Side-chain swaps in an antibody Fv modelled against a bacterial aminopeptidase

The target was a protein from Gammaproteobacteria annotated as an aminopeptidase, possibly a single domain of it. The site comprised helical surfaces and adjoining loops, with a mixture of charged and nonpolar side chains.

Target sequence: MRKDKQKVIGEPMSDEQVAAFLNARPYADESVEQHILTRAYRGLRIEDFERFLVMFKAEGYDLNATDREGKTFLDTVRQHSRGEEYVAALEAAGAR

Starting Fv: VH: DVQLVESGGGLVQPGGSRKLSCSASGFTFSESAMHWVRQAPEKGLEWVAYINRSGSEKYYADTVKGRFTISRDDPKNTLFLQMTSLRSEDTAMYYCVRIGPGPSGSVNYFWGQGTTLTVSS VL: DIVMTQATSSVPVTPGESVSISCRSSKSPSYYGVSTLVYWFLQRPGQSPQLLIYRASNRASGVPDRFSGSGSGTAFTLTISRLEAEDVGVYYCMQVSEAEYTFGAGTKLELK

Here is the predicted structure of the unmutated complex.
């Protein structure tokens, strides 16, 4: 079932607080990108998510990596209500 | 251990073409973004090209744009740099560079030993 | 285009002293940009470069704690406390932007 995007409230994070999301590692059979993107999407306010995407790409991760069903992260977020700002951020960063 | 071994350098005449290769081992090549970086004799480092993990994004320095093409063959764990219209200014040691997090998540850049390209009449 | 400036090209050094190397970027990040995507590399004589510092202030694995980095925005500093003879070589800063990776010209540390 699709979930609504919960609004993340708080002060802007430092670059290192945002970068900490890149350290997340999945169970072995999940895409690293999908895991990191999911954690960042759930945990970052939109402004920090935009900065996170810059870091994500700078460290060589692929925004268009697919899950086990062949879906990109953008495909997943498009199914969420209230995720419009994050869809726009992903598209602006080059997600398909 | 991560190993990157460049090859394909040597002497080429101006205007010529050359394809460099980088053989990778000790990591999952298909999960790594890759660079080419060069260093002219007695000079500093100059970034040349980048390719992301999937090969869907490629970036080039302005000095090589239109002449060089980065590519990857993931089943063979090999990175390539196809160079055309070579100039004397392209004379350099060419390094293959992997960007990749270690097991702890820390960022690291792993460099090969380099292959020397000399463009001379 | 981003220009990374290392104003000092060479610094004669003595083991035991503290040394700082500066790097300045010609371009401030945008509001949505990351202000600390600067990396420091050391190239010892006859060797390939190695990463020392990532994202301005984080030591890469295996790098001694005498190396530290600081800065954000357009101004960055690498500091070596209690310099050792093995720390000689050329130090490069590099900035990552969305479509551009740019090295400074390098700062050479050499023993007096």

All structures and changes in binding described here were computed, and none was measured. Residues were numbered sequentially along each chain, not by an antibody scheme. Antibody positions are marked VH or VL, and their contact partners belong to the target. Each mutant was built on and compared with the parent, the best design up to that point.

After VH Ile99 to Leu, the binder showed a predicted gain in affinity and became the parent. Isoleucine at this CDR-H3 position had only grazed Glu59, whereas leucine packed against it. The two are the same size, so moving the branch away from the backbone probably improved the fit.

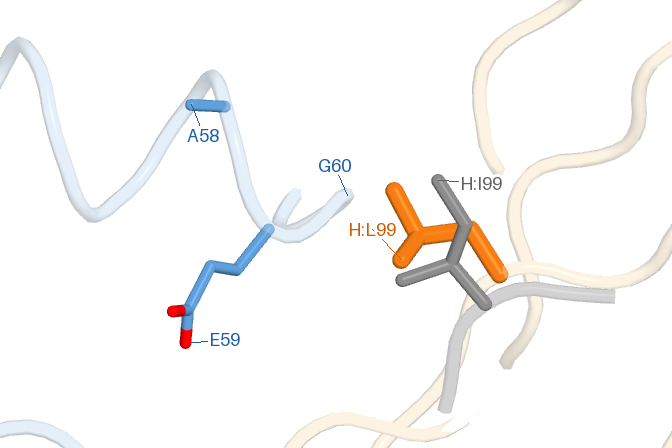
VH Ile99 to Leu near Ala58, Glu59 and Gly60, with the old side chain gray, the new one orange and target residues blue, as in all close-ups. Each close-up shows one of several predicted models, with close polar atoms joined by dashes; some don't hold up in repeat predictions, and the text doesn't count them.

Following VH Ser54 to Glu, VH Pro101 to Val and VL Tyr32 to Ser, predicted affinity turned out far lower. In the parent, the serine hydrogen-bonded to Asp62, the proline lay lightly against Arg25 and Tyr61, and the tyrosine packed on Glu47. The mutant could not be placed reliably. Repulsion between the new glutamate and Asp62 was one possible cause.

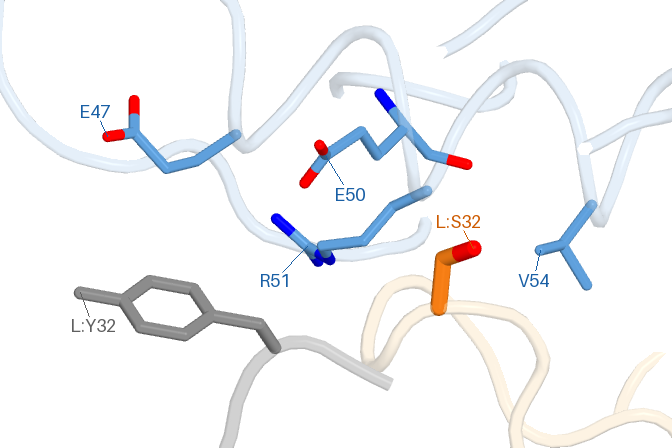
VL Tyr32 to Ser, overlaid on the parent's pose, near Glu47, Glu50, Arg51 and Val54.

The mutant with VH Ser54 to Trp and VH Val107 to Thr was predicted to bind far less tightly than the parent. Its pose was also uncertain. The valine had only brushed Glu59, so replacing the small hydrogen-bonding partner of Asp62 with a bulky ring was the likelier problem.

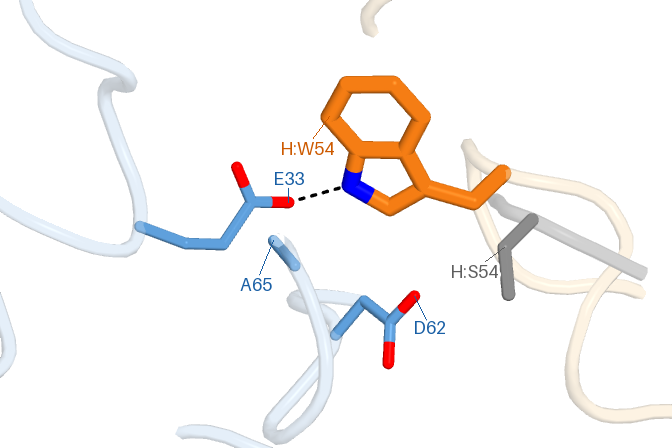
VH Ser54 to Trp near Glu33, Asp62 and Ala65.

After VH Arg53 to Tyr, VH Ser54 to Leu and VL Arg55 to Pro, the model showed a large loss in affinity. No dependable pose emerged. The VH arginine had formed a salt bridge with Glu33, the serine had bonded to Asp62, and the VL arginine had bridged Glu16 and Glu59. None of the replacements could supply a positive charge to these acids.

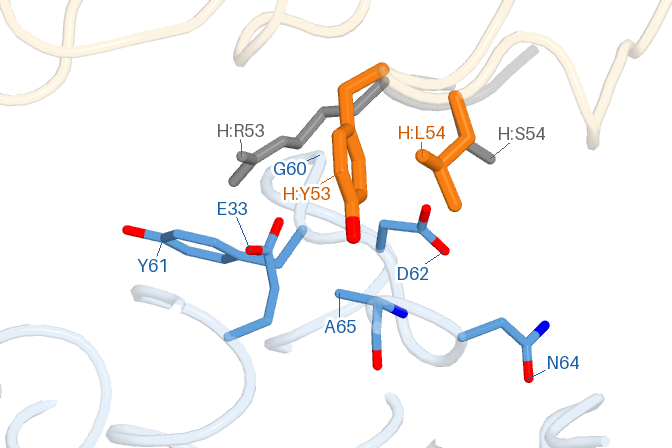
VH Arg53 to Tyr and VH Ser54 to Leu, overlaid on the parent's pose, near Glu33, Gly60, Tyr61 and Asp62.

Computed affinity following VL Leu37 to Tyr was lower. The CDR-L1 leucine had made only glancing contact with Val54 and Ala58, while tyrosine packed on Met55, Ala58 and Glu59 and hydrogen-bonded to Glu59. These added contacts did not explain the loss.

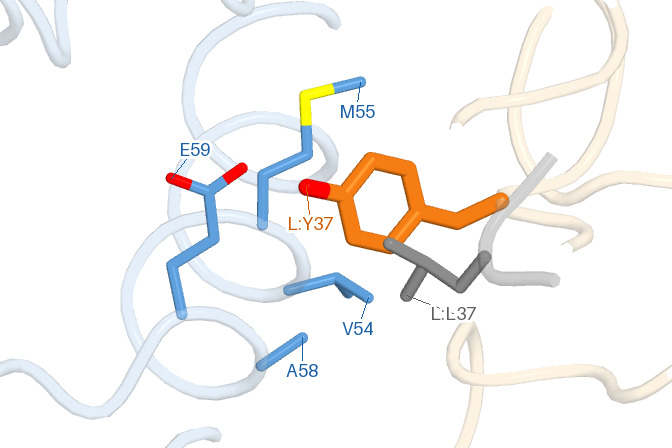
VL Leu37 to Tyr near Val54, Met55, Ala58 and Glu59.

The VH Tyr50 to Lys mutant formed a complex predicted to be far weaker than the parent's. The CDR-H2 ring had sat at the edge of Lys57 and Gly60, and lysine instead bonded to the Lys57 backbone. VL Tyr32 and VL Tyr101 gained contacts, but VL Arg55 lost its salt bridge to Glu16. A positive charge beside Lys57 may have unsettled the interface.

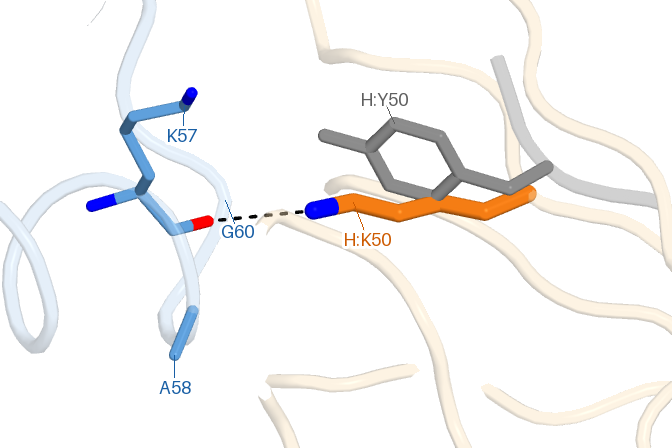
VH Tyr50 to Lys near Lys57, Ala58 and Gly60.

After VH Pro101 to Lys, VL Pro29 to Leu and VL Ala99 to Ser, the binder gained predicted affinity, and all three swaps were carried forward. Where proline had skimmed Arg25 and Tyr61, the long, positive lysine packed on the acidic Glu59. Neither VL position held a steady target contact before or after. The lysine was thus a plausible contributor, although it was not tested alone.

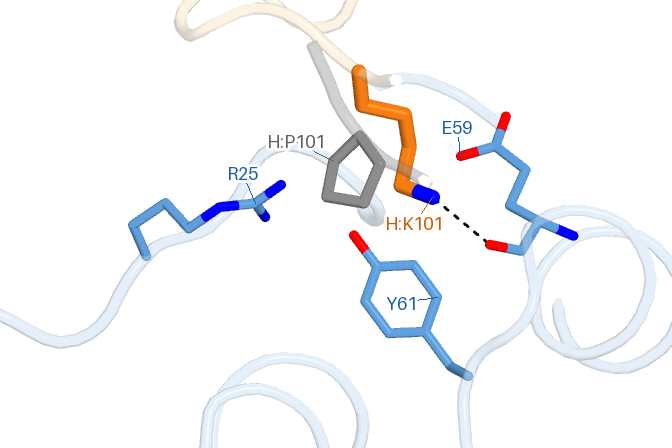
VH Pro101 to Lys near Arg25, Glu59 and Tyr61.

Following VH Ser54 to Asn, VL Gly33 to Asp and VL Arg55 to Thr, modelled affinity fell sharply. The binding pose was unresolved. The glycine had only just reached Arg51, but the serine had bonded to Asp62, and threonine was too short and uncharged to reproduce the arginine's bridges to Glu16 and Glu59.

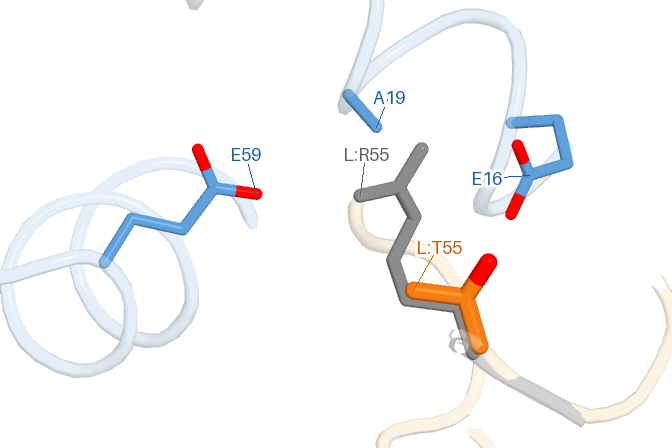
VL Arg55 to Thr, overlaid on the parent's pose, near Glu16, Ala19 and Glu59.

With VH Tyr50 to Phe, VH Ser56 to Glu and VL Thr36 to Tyr, the complex was predicted to be less tight. Phenylalanine, like tyrosine, made only light contacts. Glutamate exchanged the serine's hydrogen bond to Asp62 for a salt bridge with Arg96. The new VL tyrosine lost the threonine's bond to Asp15, and VL Val34 came away from Arg51, Val54 and Met55, suggesting that CDR-L1 had been displaced.

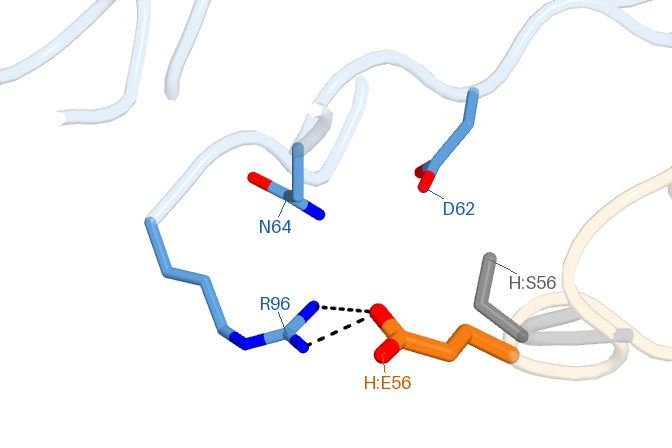
VH Ser56 to Glu near Asp62, Asn64 and Arg96.

After VH Tyr50 to Phe and VH Tyr59 to Trp, the binder showed a computed gain in affinity and became the new parent. Phenylalanine again lay loosely by Lys57, Ala58 and Gly60. Tryptophan packed on Lys57, which tyrosine had hardly reached, probably because its broader ring suited the lysine's hydrocarbon stem. VH Glu57 also gained a salt bridge to Lys57, VH Lys101 a bond to the Leu22 backbone, and the VL Gly33 backbone a bond to Arg51. The shares of the two swaps were not separated.

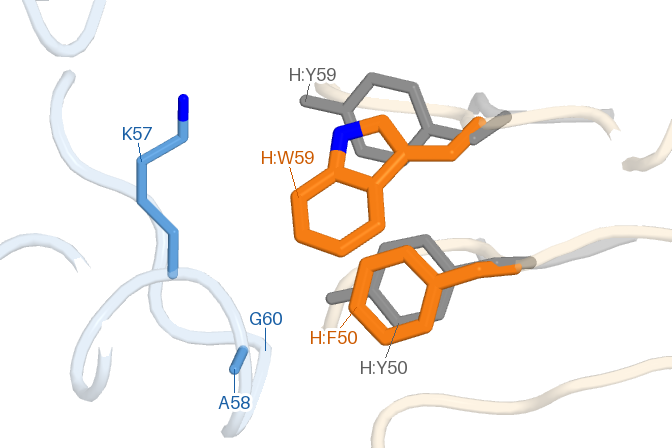
VH Tyr50 to Phe and VH Tyr59 to Trp near Lys57, Ala58 and Gly60.

Predicted affinity following VH Glu57 to Tyr and VL Asn58 to His was much lower. Tyrosine packed on Lys57 and Leu63 and bonded to the Leu63 backbone, but gave up the salt bridge to Lys57. Histidine failed to keep the asparagine's hydrogen bond to Glu16. VH Lys101 also lost its bonds to Leu22 and Asn23, and VL Gly33 its bond to Arg51.

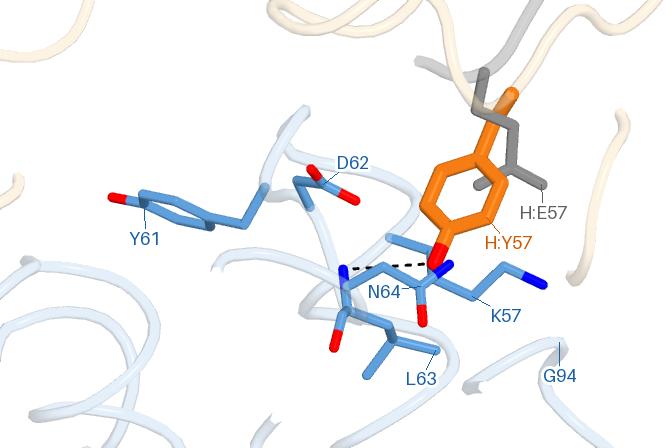
VH Glu57 to Tyr near Lys57, Asp62, Leu63 and Asn64.

The VL Arg55 to Gly mutant was expected to bind far less tightly than the parent. The CDR-L2 arginine had bridged Glu16 and Glu59 and packed on Ala19, while glycine merely approached Asp15. VL Leu37 gained packing, but the distant salt bridges of VH Arg53 and VH Glu57 broke. This single swap suggested that the arginine helped orient the whole Fv.

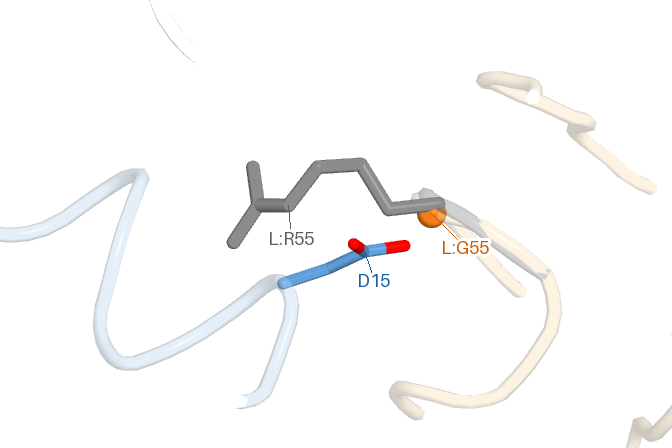
VL Arg55 to Gly near Asp15, with the parent overlaid on the mutant's pose.

After VH Ser56 to Asp, VH Leu99 to Met and VH Gly105 to Asn, the binder showed a large predicted loss in affinity. Aspartate reached Asn64 and Arg96 but put a negative charge beside Asp62, the serine's former partner. Methionine kept the packing on Glu59. Asparagine packed on Asn23, which glycine had scarcely touched, and may have crowded VH Lys101, whose bonds to Leu22 and Asn23 disappeared.

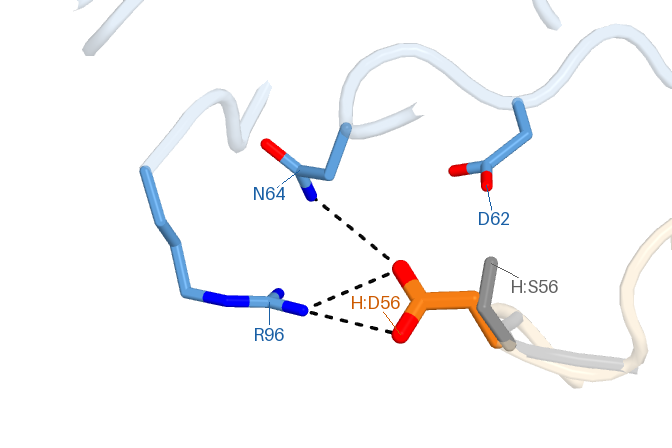
VH Ser56 to Asp near Asp62, Asn64 and Arg96.

Modelled affinity following VL Ser35 to Ile turned out lower. Serine had hydrogen-bonded to Asp15 through both backbone and side chain, whereas isoleucine only packed against it. Neighbouring VL Gly33 lost Arg51, and VL Val34 lost Arg51 and Val54, so the serine probably helped seat CDR-L1.

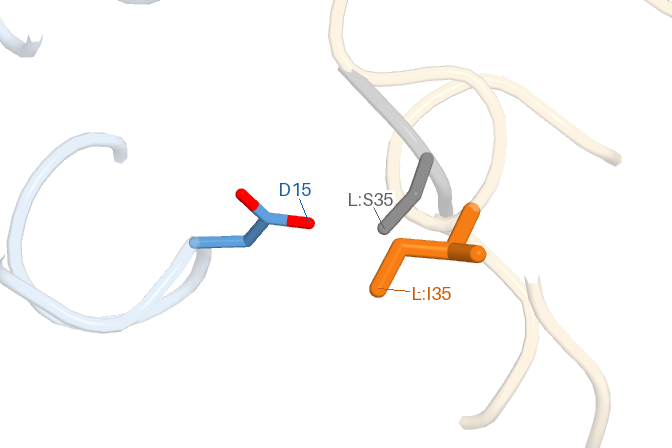
VL Ser35 to Ile beside Asp15.

With VH Ser54 to Lys and VL Tyr101 to Thr, the complex was computed to be weaker. Despite its complementary charge, lysine only packed on Asp62, and the serine's hydrogen bond was gone. The shorter threonine could not replace the CDR-L3 tyrosine's bond to the Ala58 backbone, and VH Lys101 stopped packing on Glu59.

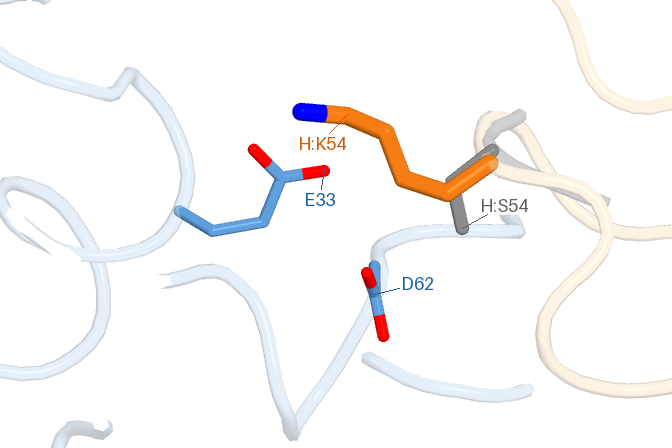
VH Ser54 to Lys near Glu33 and Asp62.

After VH Arg53 to Lys and VH Leu99 to Ala, the model showed a steep loss in affinity. Lysine kept the backbone bond to Gly60 and the packing on Gly60 and Tyr61, but not the salt bridge to Glu33, perhaps for lack of arginine's reach. Alanine no longer contacted Glu59, and VH Glu57 lost its bridge to Lys57.

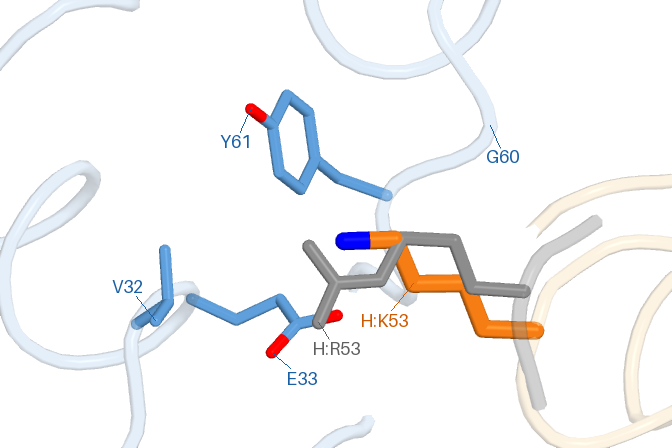
VH Arg53 to Lys near Val32, Glu33, Gly60 and Tyr61.

Predicted affinity following VL Asn58 to Gly was lower. Removing the amide removed the hydrogen bond to Glu16. As in the mutant with histidine here, VH Lys101 and VL Gly33 also lost hydrogen bonds, suggesting that this contact steadied the wider interface.

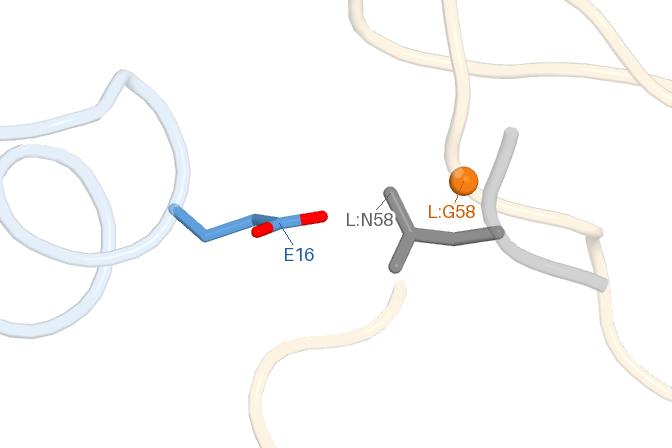
VL Asn58 to Gly beside Glu16.

The best design overall carried VH Tyr50 to Phe, Tyr59 to Trp, Ile99 to Leu and Pro101 to Lys, with VL Pro29 to Leu and Ala99 to Ser. It was predicted to bind far better than the starting Fv, with a confidently modelled interface.

Best design: VH: DVQLVESGGGLVQPGGSRKLSCSASGFTFSESAMHWVRQAPEKGLEWVAFINRSGSEKWYADTVKGRFTISRDDPKNTLFLQMTSLRSEDTAMYYCVRLGKGPSGSVNYFWGQGTTLTVSS VL: DIVMTQATSSVPVTPGESVSISCRSSKSLSYYGVSTLVYWFLQRPGQSPQLLIYRASNRASGVPDRFSGSGSGTAFTLTISRLEAEDVGVYYCMQVSESEYTFGAGTKLELK

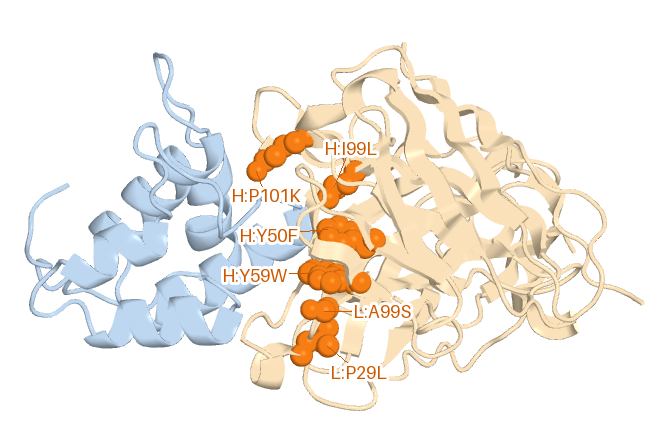
The final complex, with the target pale blue, the binder pale orange and side chains that differ from the start as orange spheres.

Overall, the predictions favored a binder that met the target's acidic residues with long positive side chains and small hydrogen-bond donors. Glu59 was central, packed by VH Leu99 and bridged by VL Arg55 and VH Lys101, while VH Arg53 bridged Glu33. Asp15 was matched by VL Ser35 and Thr36, Glu16 by VL Arg55 and Asn58, and Asp62 by VH Ser54 and Ser56. Lys57 was held by an acid and a broad ring, VH Glu57 and Trp59, and the Val54 and Met55 patch by the small nonpolar VL Val34. Single swaps gave direct support at VH 99 and VL 35, 55 and 58, whereas the other preferences rested on combined swaps or contacts.

The predictions disfavored removing either arginine, placing acids or bulk beside Asp62, putting hydrophobic groups against Asp15, and introducing lysine at VH 50 or tyrosine at VL 37. New contacts generally did not compensate for the loss of an established salt bridge or hydrogen bond.